# Designing a minibinder against a TraR/DksA family regulator

The target is a TraR/DksA family transcriptional regulator from Gammaproteobacteria, and the sequence used here may be a single domain of it. The binding site is mostly helical, with some loop residues, and mixes charged and hydrophobic side chains.

Target sequence: MTLYEDIKRQLQAKQMELEQRLSRLKRDAVKPTSRDWSEQAQERENDEVVDALGNETLSELIKVQRALTRIDNEEYLFCSHCGQEIAPARLKVMPYTDLCIQCAEQLSG

Starting minibinder, 77 residues: SPRVDAAVRRIGDLGGSTDPADIERAYAASAIVAGEFPGDRVVQDLLERFRRDRGDRDVLERLMIAIARALDEQERQ

Modelled complex:
Amino acid sequence: MTLYEDIKRQLQAKQMELEQRLSRLKRDAVKPTSRDWSEQAQERENDEVVDALGNETLSELIKVQRALTRIDNEEYLFCSHCGQEIAPARLKVMPYTDLCIQCAEQLSG
Amino acid sequence: SPRVDAAVRRIGDLGGSTDPADIERAYAASAIVAGEFPGDRVVQDLLERFRRDRGDRDVLERLMIAIARALDEQERQ
Repeated sequence: MTLYEDIKRQLQAKQMELEQRLSRLKRDAVKPTSRDWSEQAQERENDEVVDALGNETLSELIKVQRALTRIDNEEYLFCSHCGQEIAPARLKVMPYTDLCIQCAEQLSG
Repeated sequence: SPRVDAAVRRIGDLGGSTDPADIERAYAASAIVAGEFPGDRVVQDLLERFRRDRGDRDVLERLMIAIARALDEQERQ
């Protein structure tokens, strides 16, 4: 089994997990509001925390989906900036990356 | 080693998450992998910084980069 097949399986499982997490967060975000003002203020604060967690989860899901698309297009192994191969160890530790170490350092400045 | 390989996979799986439970698991996995490089002061210093501030995403990213570099160098030898 190749490195790509293991990482692809891992990313597909992660995609399902993130989709389930988003579904749970959306249900929590639409719960009925409380009947008094102080509880309503606390619920708004909790809604802001839930919204932030949803945004973070969606951001991660987009990264996972992009990585899977790159695998399907046979681009995953190659730096999107310079075209050189990305080290396998880097892909194992940072499966969402699309840059080799040299370009990542150069572009981050 | 299967234990180190599983930990590497776990870092990759959890390193992008901001969920506090996932961050704690990413720290534990990072410590396992970092144990293979006890003389790598960059890895060890970043692991200690991450231990002190689990919310520091920049430190976690730097730790992942340092671990990836150490693993790549090990494979080349």

All structures and binding effects described here are computed, and none is measured experimentally. Each mutant is made from, and compared with, the parent sequence, meaning the best design up to that point. Substitutions are always in the binder, and target residues are identified as such.

## 1. R9→S

R9, in helix 1, forms a backbone hydrogen bond with target Q10. What happens when it becomes serine?

Prediction: Computed binding goes down, and the parent sequence stays. The mutant cannot be placed reliably on the target, but a short, neutral serine plausibly lacks the reach and charge that arginine offers this polar surface.

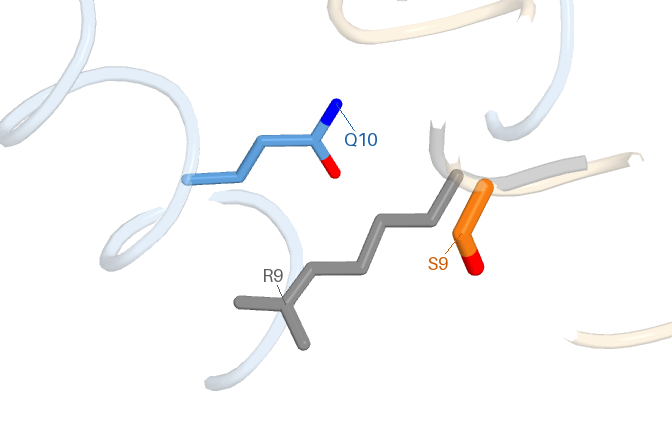
R9→S beside target Q10, with the old side chain in gray, the new one in orange and the target residue in blue. In every panel, a dashed line is a polar contact in that particular model; a bond that most other predictions lack is treated as absent in the text.

## 2. P2→M/G35→A

Neither P2 in helix 1 nor G35 in helix 2 keeps a consistent contact with the target. How do methionine and alanine fare in their places?

Prediction: The pair is predicted to be helpful, and this mutant becomes the parent sequence. The new residues make no lasting target contact either, so the interface does not explain the gain. Both generally suit helices better than proline and glycine and may steady the fold, although their contributions cannot be separated.

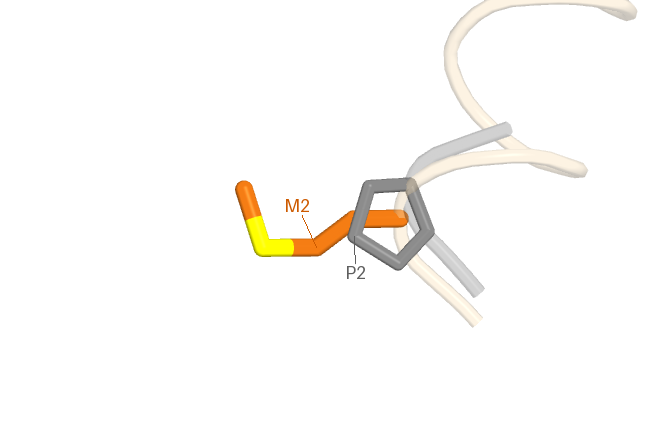
P2→M, with no target residue near enough to be drawn.

## 3. A68→N

A68, in helix 4, rests against target R90 and V93. What does asparagine do here?

Prediction: Predicted affinity decreases sharply, so alanine stays. No dependable model of the complex emerges. The likely difficulty is that a larger, polar amide has to fit into a tight space beside a hydrophobic valine.

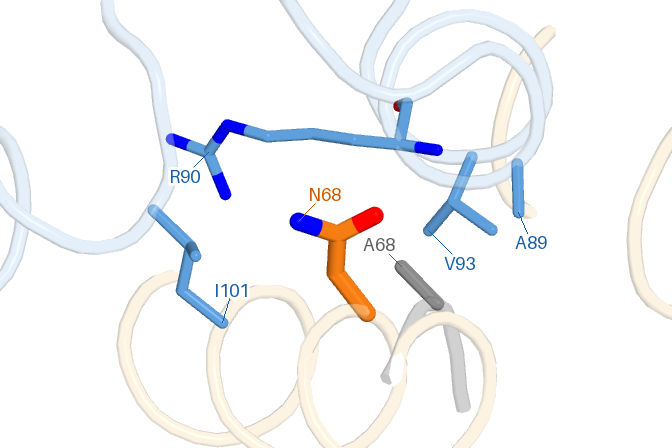
A68→N among target A89, R90, V93 and I101.

## 4. E61→V/M64→R

In helix 4, E61 grazes target M94, while M64 lies against target V93 and M94. What follows from changing them to valine and arginine?

Prediction: These substitutions are predicted to weaken binding greatly and are dropped. The bound arrangement is uncertain. Arginine would bring a charge onto a hydrophobic patch, a plausible cost, but the valine may also play a part.

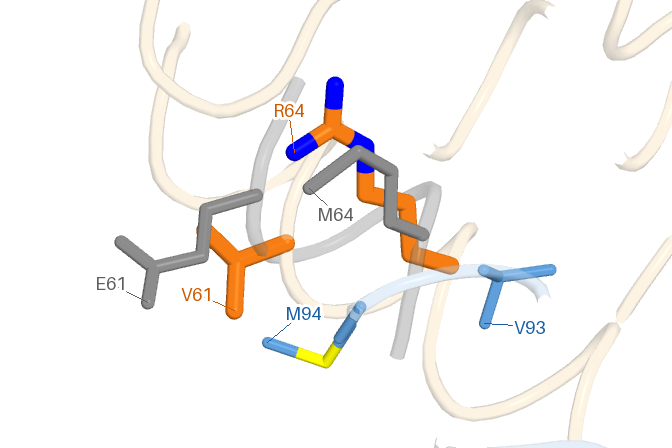
E61→V/M64→R with target V93 and M94.

## 5. D22→S

D22, in helix 2, sits near target E17, another negative charge. How does a neutral serine compare?

Prediction: The substitution is predicted to be harmful, and D22 is retained. Removing a repulsion would ordinarily help, so this contact does not explain the result, and the mutant has no trustworthy placement. Aspartate may benefit from target R21, with which it forms a salt bridge in the starting design.

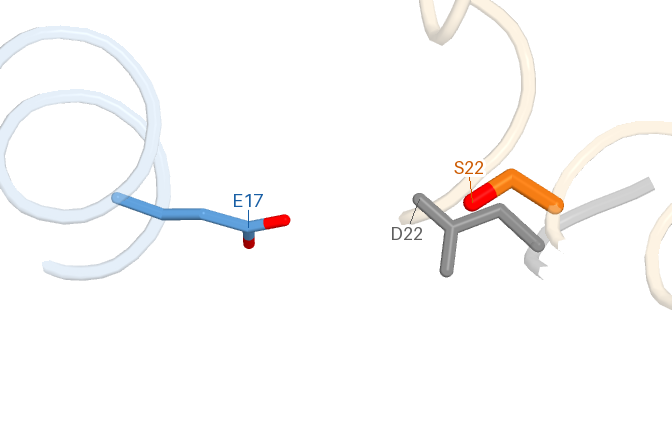
D22→S near target E17.

## 6. G16→L

G16, in a binder loop, makes only glancing contact with target E60 and Y96. What is the effect of leucine?

Prediction: Predicted affinity increases, and L16 joins the parent sequence. Leucine settles against target E60, K63 and Y96. It probably fills space that glycine leaves open, covering part of the tyrosine ring and the hydrocarbon portions of the charged side chains.

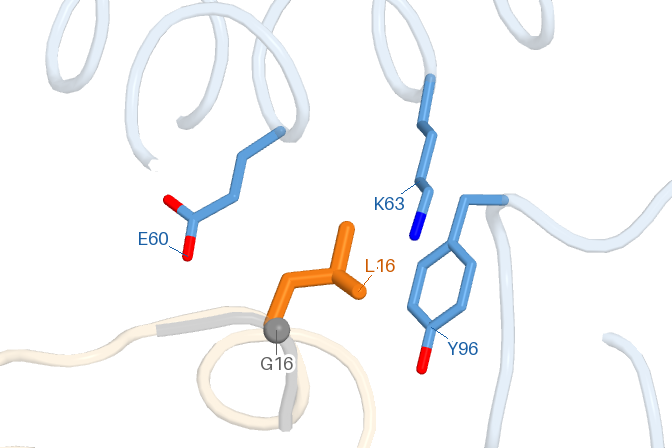
G16→L with target E60, K63 and Y96.

## 7. M64→A/E75→F

M64 contacts target V93 and M94, and E75, farther along helix 4, forms a salt bridge with target K92. What if they become alanine and phenylalanine?

Prediction: Computed binding goes down steeply, and neither substitution is kept. The complex cannot be modelled with confidence. Alanine would give up hydrophobic contact and phenylalanine cannot form a salt bridge, but this mutant does not show how much each matters.

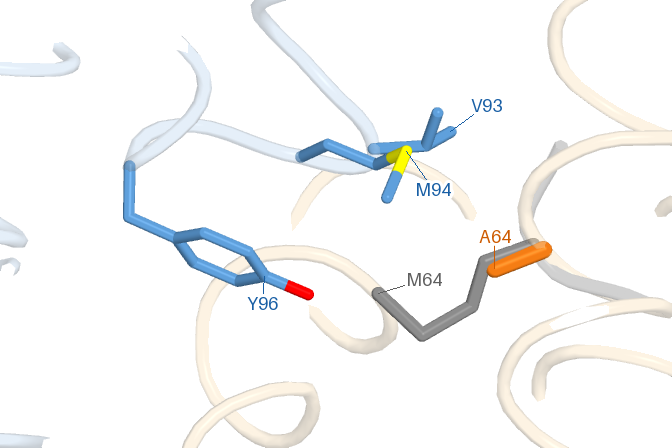
M64→A with target V93, M94 and Y96.

## 8. D13→Y/D72→V

D13 in helix 1 has a backbone hydrogen bond with target K14, and D72 in helix 4 leans on target A87. How does the design respond to tyrosine and valine?

Prediction: The combination is predicted to be very harmful, so both aspartates remain. Where the mutant would sit is unclear. Losing negative charge near a site rich in lysine and arginine may contribute, as may the altered shapes, and neither substitution can be singled out.

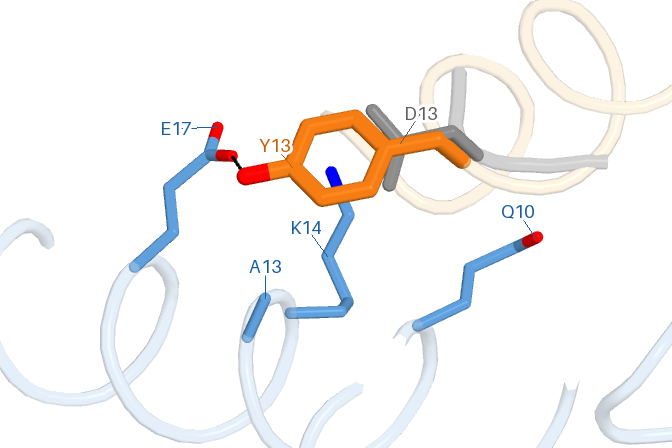
D13→Y beside target Q10, A13, K14 and E17.

## 9. A26→L

A26, in helix 2, has no persistent contact with the target. What comes of replacing it with leucine?

Prediction: Computed binding goes up substantially, and L26 is carried forward. Leucine makes no steady target contact itself, but the contacts of helix 4 change. Binder I65 leaves target M94 for target A104 and E105, and binder A68 gains target I101. One inference is that leucine alters the packing of the binder's own helices and so presents helix 4 more favorably.

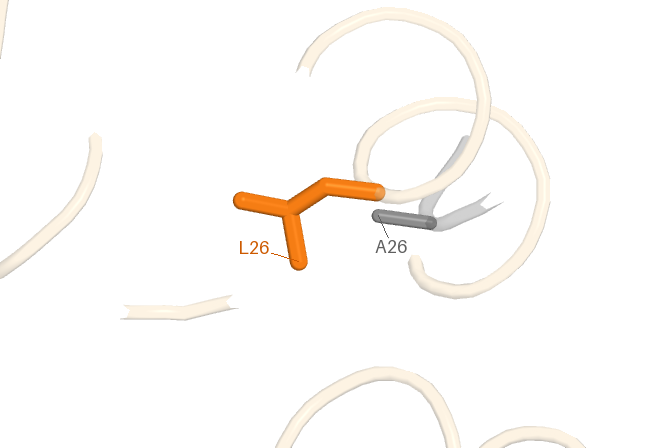
A26→L, with no target residue within drawing distance.

## 10. G15→L/R69→L

G15, at the end of helix 1, brushes target Y96. R69 in helix 4 lies along target I101 and E105 and forms a salt bridge with the latter. What does leucine at both positions do?

Prediction: There is a large decrease in predicted affinity, and the parent sequence stands. With no reliable structure, the reasons are tentative. L69 cannot pair with the target's glutamate, and L15 may crowd the end of its helix; either or both could be responsible.

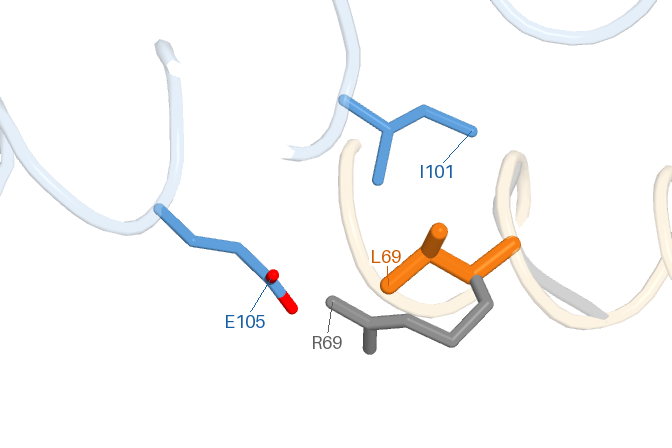
R69→L laid onto the parent's pose, with target I101 and E105.

## 11. D72→F

D72 sits against A87 in a target loop. How does phenylalanine fare there?

Prediction: It is predicted to weaken binding severely and is not adopted. No convincing bound position is found. A bulky ring may not fit beside the loop, and the aspartate's charge may suit nearby target R90. A preference for aspartate also agrees with mutant 8, which includes valine here.

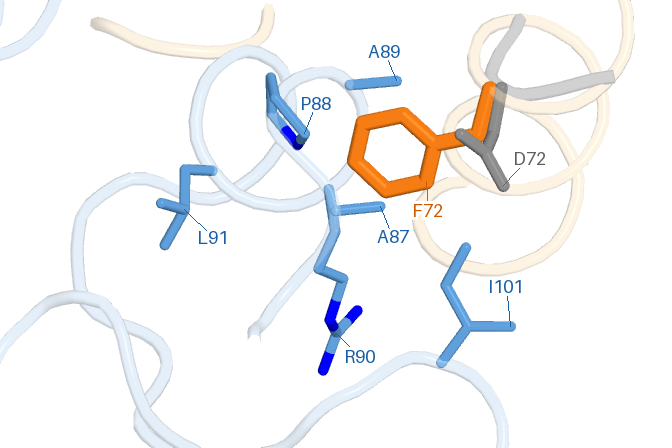
D72→F overlaid on the parent's pose, with target A87, P88, A89, R90, L91 and I101.

## 12. I65→S/E75→K

I65 contacts target A104 and E105, while E75 pairs with target K92. What results from serine at the first position and a charge reversal at the second?

Prediction: The pair is predicted to be roughly harmless, with no clear gain, so the parent sequence is unchanged. S65 forms a hydrogen bond with target R90, K75 has no stable partner, and binder A68 and R69 lose contact with target I101. The new hydrogen bond may offset these losses, or the salt bridge near the binder's end may contribute little.

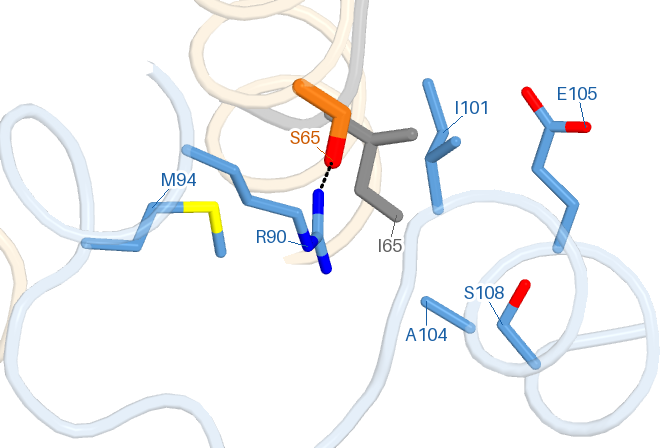
I65→S with target R90, M94, I101, A104, E105 and S108.

## 13. L16→F

L16 nestles against target E60, K63 and Y96. What changes with an aromatic side chain?

Prediction: Predicted affinity decreases, and leucine is kept. Phenylalanine contacts target M94 instead, while binder V8 and A68 both lose target V93. The larger, more rigid ring apparently fits leucine's space poorly and disturbs the packing nearby.

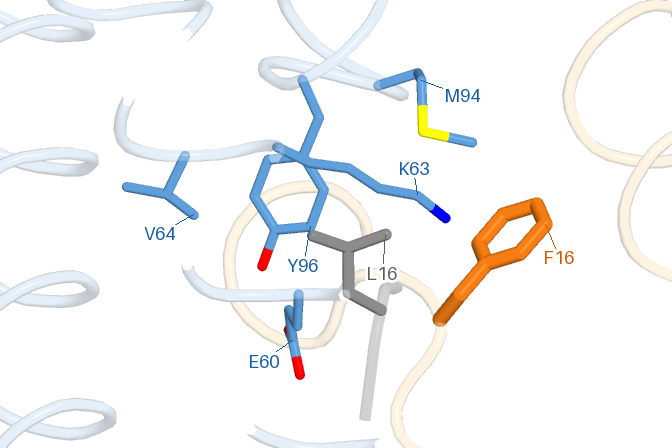
L16→F with target E60, K63, V64, M94 and Y96.

## 14. G15→F

G15 only skims target Y96. What happens when phenylalanine takes its place?

Prediction: This substitution is predicted to be strongly harmful, so glycine stays. The ring reaches target M94 and Y96, but binder V8 and A68 again lose target V93. Bulk here may wedge the surfaces apart, or the helix end may need glycine's backbone flexibility. Both readings are compatible with the leucine in mutant 10.

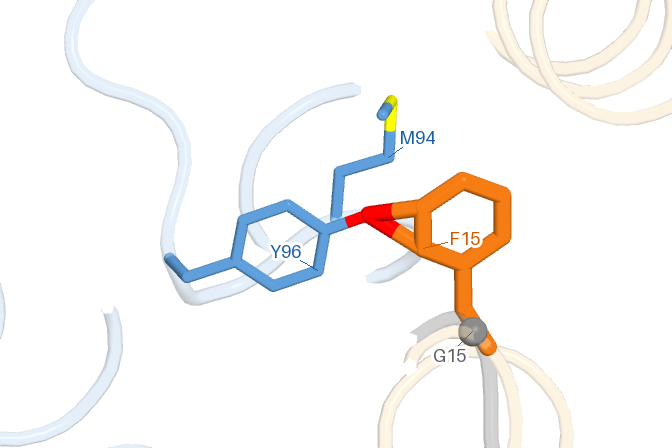
G15→F beside target M94 and Y96.

## 15. E61→Y/E75→D

E61 has marginal contact with target R90 and M94, and E75 forms its salt bridge with target K92. How do tyrosine and aspartate compare?

Prediction: Computed binding stays about level, and the mutant is not carried forward. Y61 lies against target M94 and S108, while the shorter D75 loses the salt bridge and just reaches target A89. A gain and a loss may cancel, or both effects may be small.

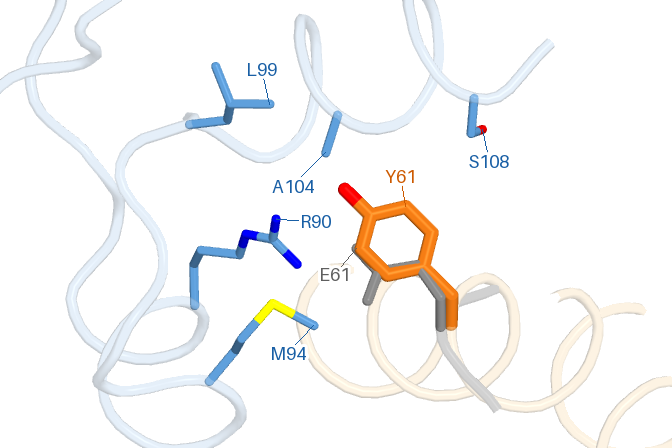
E61→Y with target R90, M94, L99, A104 and S108.

## 16. I11→A

I11, in helix 1, is in light contact with target V93. What is the effect of shortening it to alanine?

Prediction: Predicted affinity decreases greatly, and I11 remains. Alanine still grazes target V93, but binder A68 loses its contact with that residue. Isoleucine therefore seems to act indirectly, perhaps by supporting the packing that holds helix 4 in position.

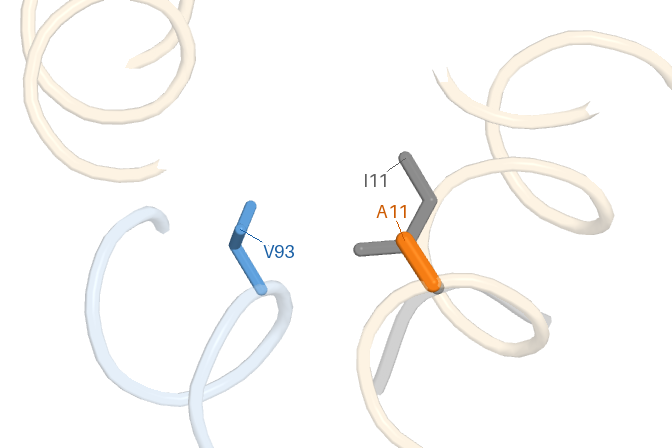
I11→A near target V93.

## 17. E61→S/A68→G

E61 lies at the fringe of target R90 and M94, while A68 fits against target R90, V93 and I101. What if both become smaller?

Prediction: Computed binding goes down by a wide margin, and the parent sequence is retained. The binder shifts on the target, S61 holds no steady contact, and G68 only skims target A89, R90, V93 and I101. Losing alanine's methyl group could loosen both interface and helix, although the serine may share responsibility.

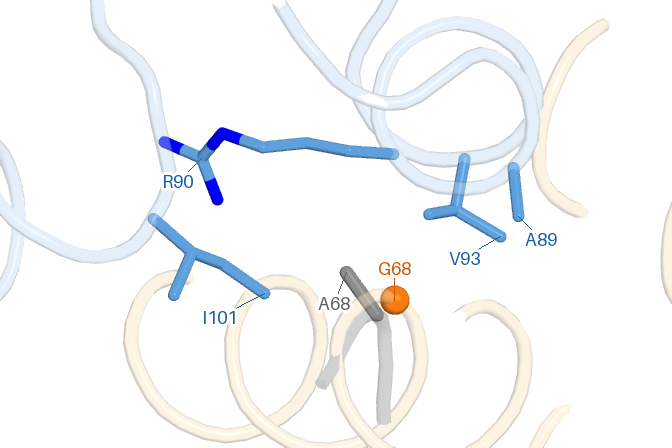
A68→G among target A89, R90, V93 and I101.

## 18. R62→T/D72→F

R62, in helix 4, has a faint contact with target S108, and D72 rests on target A87. How do threonine and phenylalanine behave together?

Prediction: Together they are predicted to weaken binding greatly, and both are discarded. The mutant's position on the target is unresolved. D72→F alone causes a large predicted loss in mutant 11 and could account for this one, leaving the effect of R62→T unknown.

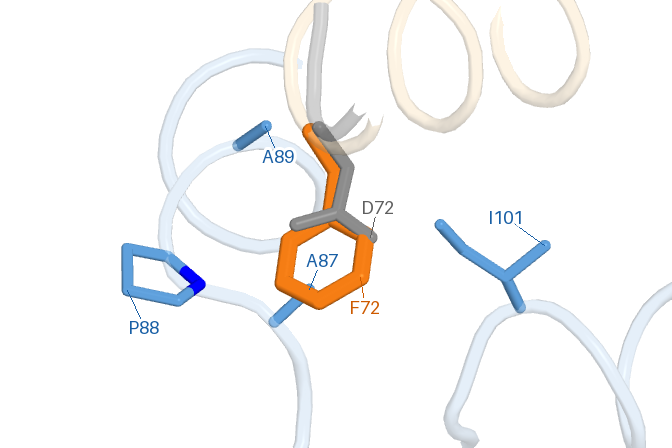
D72→F superimposed on the parent's pose, with target A87, P88, A89 and I101.

## What does this target want from a binder?

The best design overall is mutant 9, which carries P2→M/G16→L/A26→L/G35→A. Its predicted affinity is far higher than that of the starting design, and its interface is modelled with confidence.

Final sequence: SMRVDAAVRRIGDLGLSTDPADIERLYAASAIVAAEFPGDRVVQDLLERFRRDRGDRDVLERLMIAIARALDEQERQ

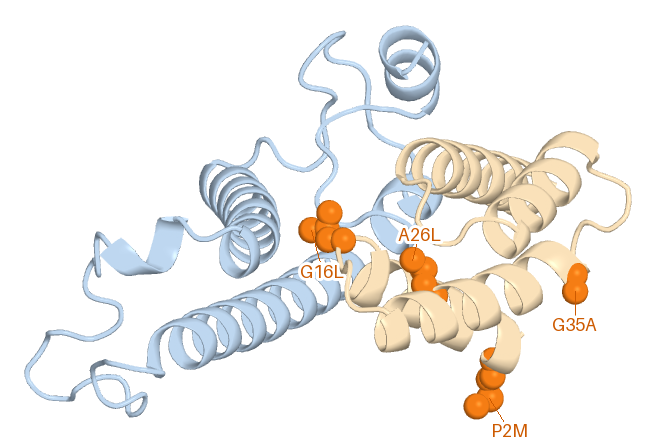
The whole final complex, with the target in pale blue, the binder in pale orange and the side chains that differ from the start as orange spheres.

The predictions favor close hydrophobic packing around target V93, M94 and I101, supplied by binder V8, M64 and A68. Position 68 appears to need a small, nonpolar side chain, and position 64 probably a longer hydrophobic one, though it is changed only in double mutants. At position 16, leucine suits target E60, K63 and Y96 better than glycine or phenylalanine does. I11 and L26 are favored over alanine despite little or no target contact, probably as internal support, and M2 and A35 are favored as a pair.

Around this center, the predictions favor keeping polar residues. Binder R9 meets target D6 and Q10, D13 meets target K14, T18 meets target E56, and R69 pairs with target E105, although of these only R9 is tested alone. Aspartate is also preferred at positions 22 and 72. Positions 61, 65 and 75 look more tolerant, at least in mutants 12 and 15.

The models argue against bulk at position 15, phenylalanine at 16 or 72, and polar or charged side chains facing target V93. New contacts are not expected to help when they come at the cost of packing against that valine.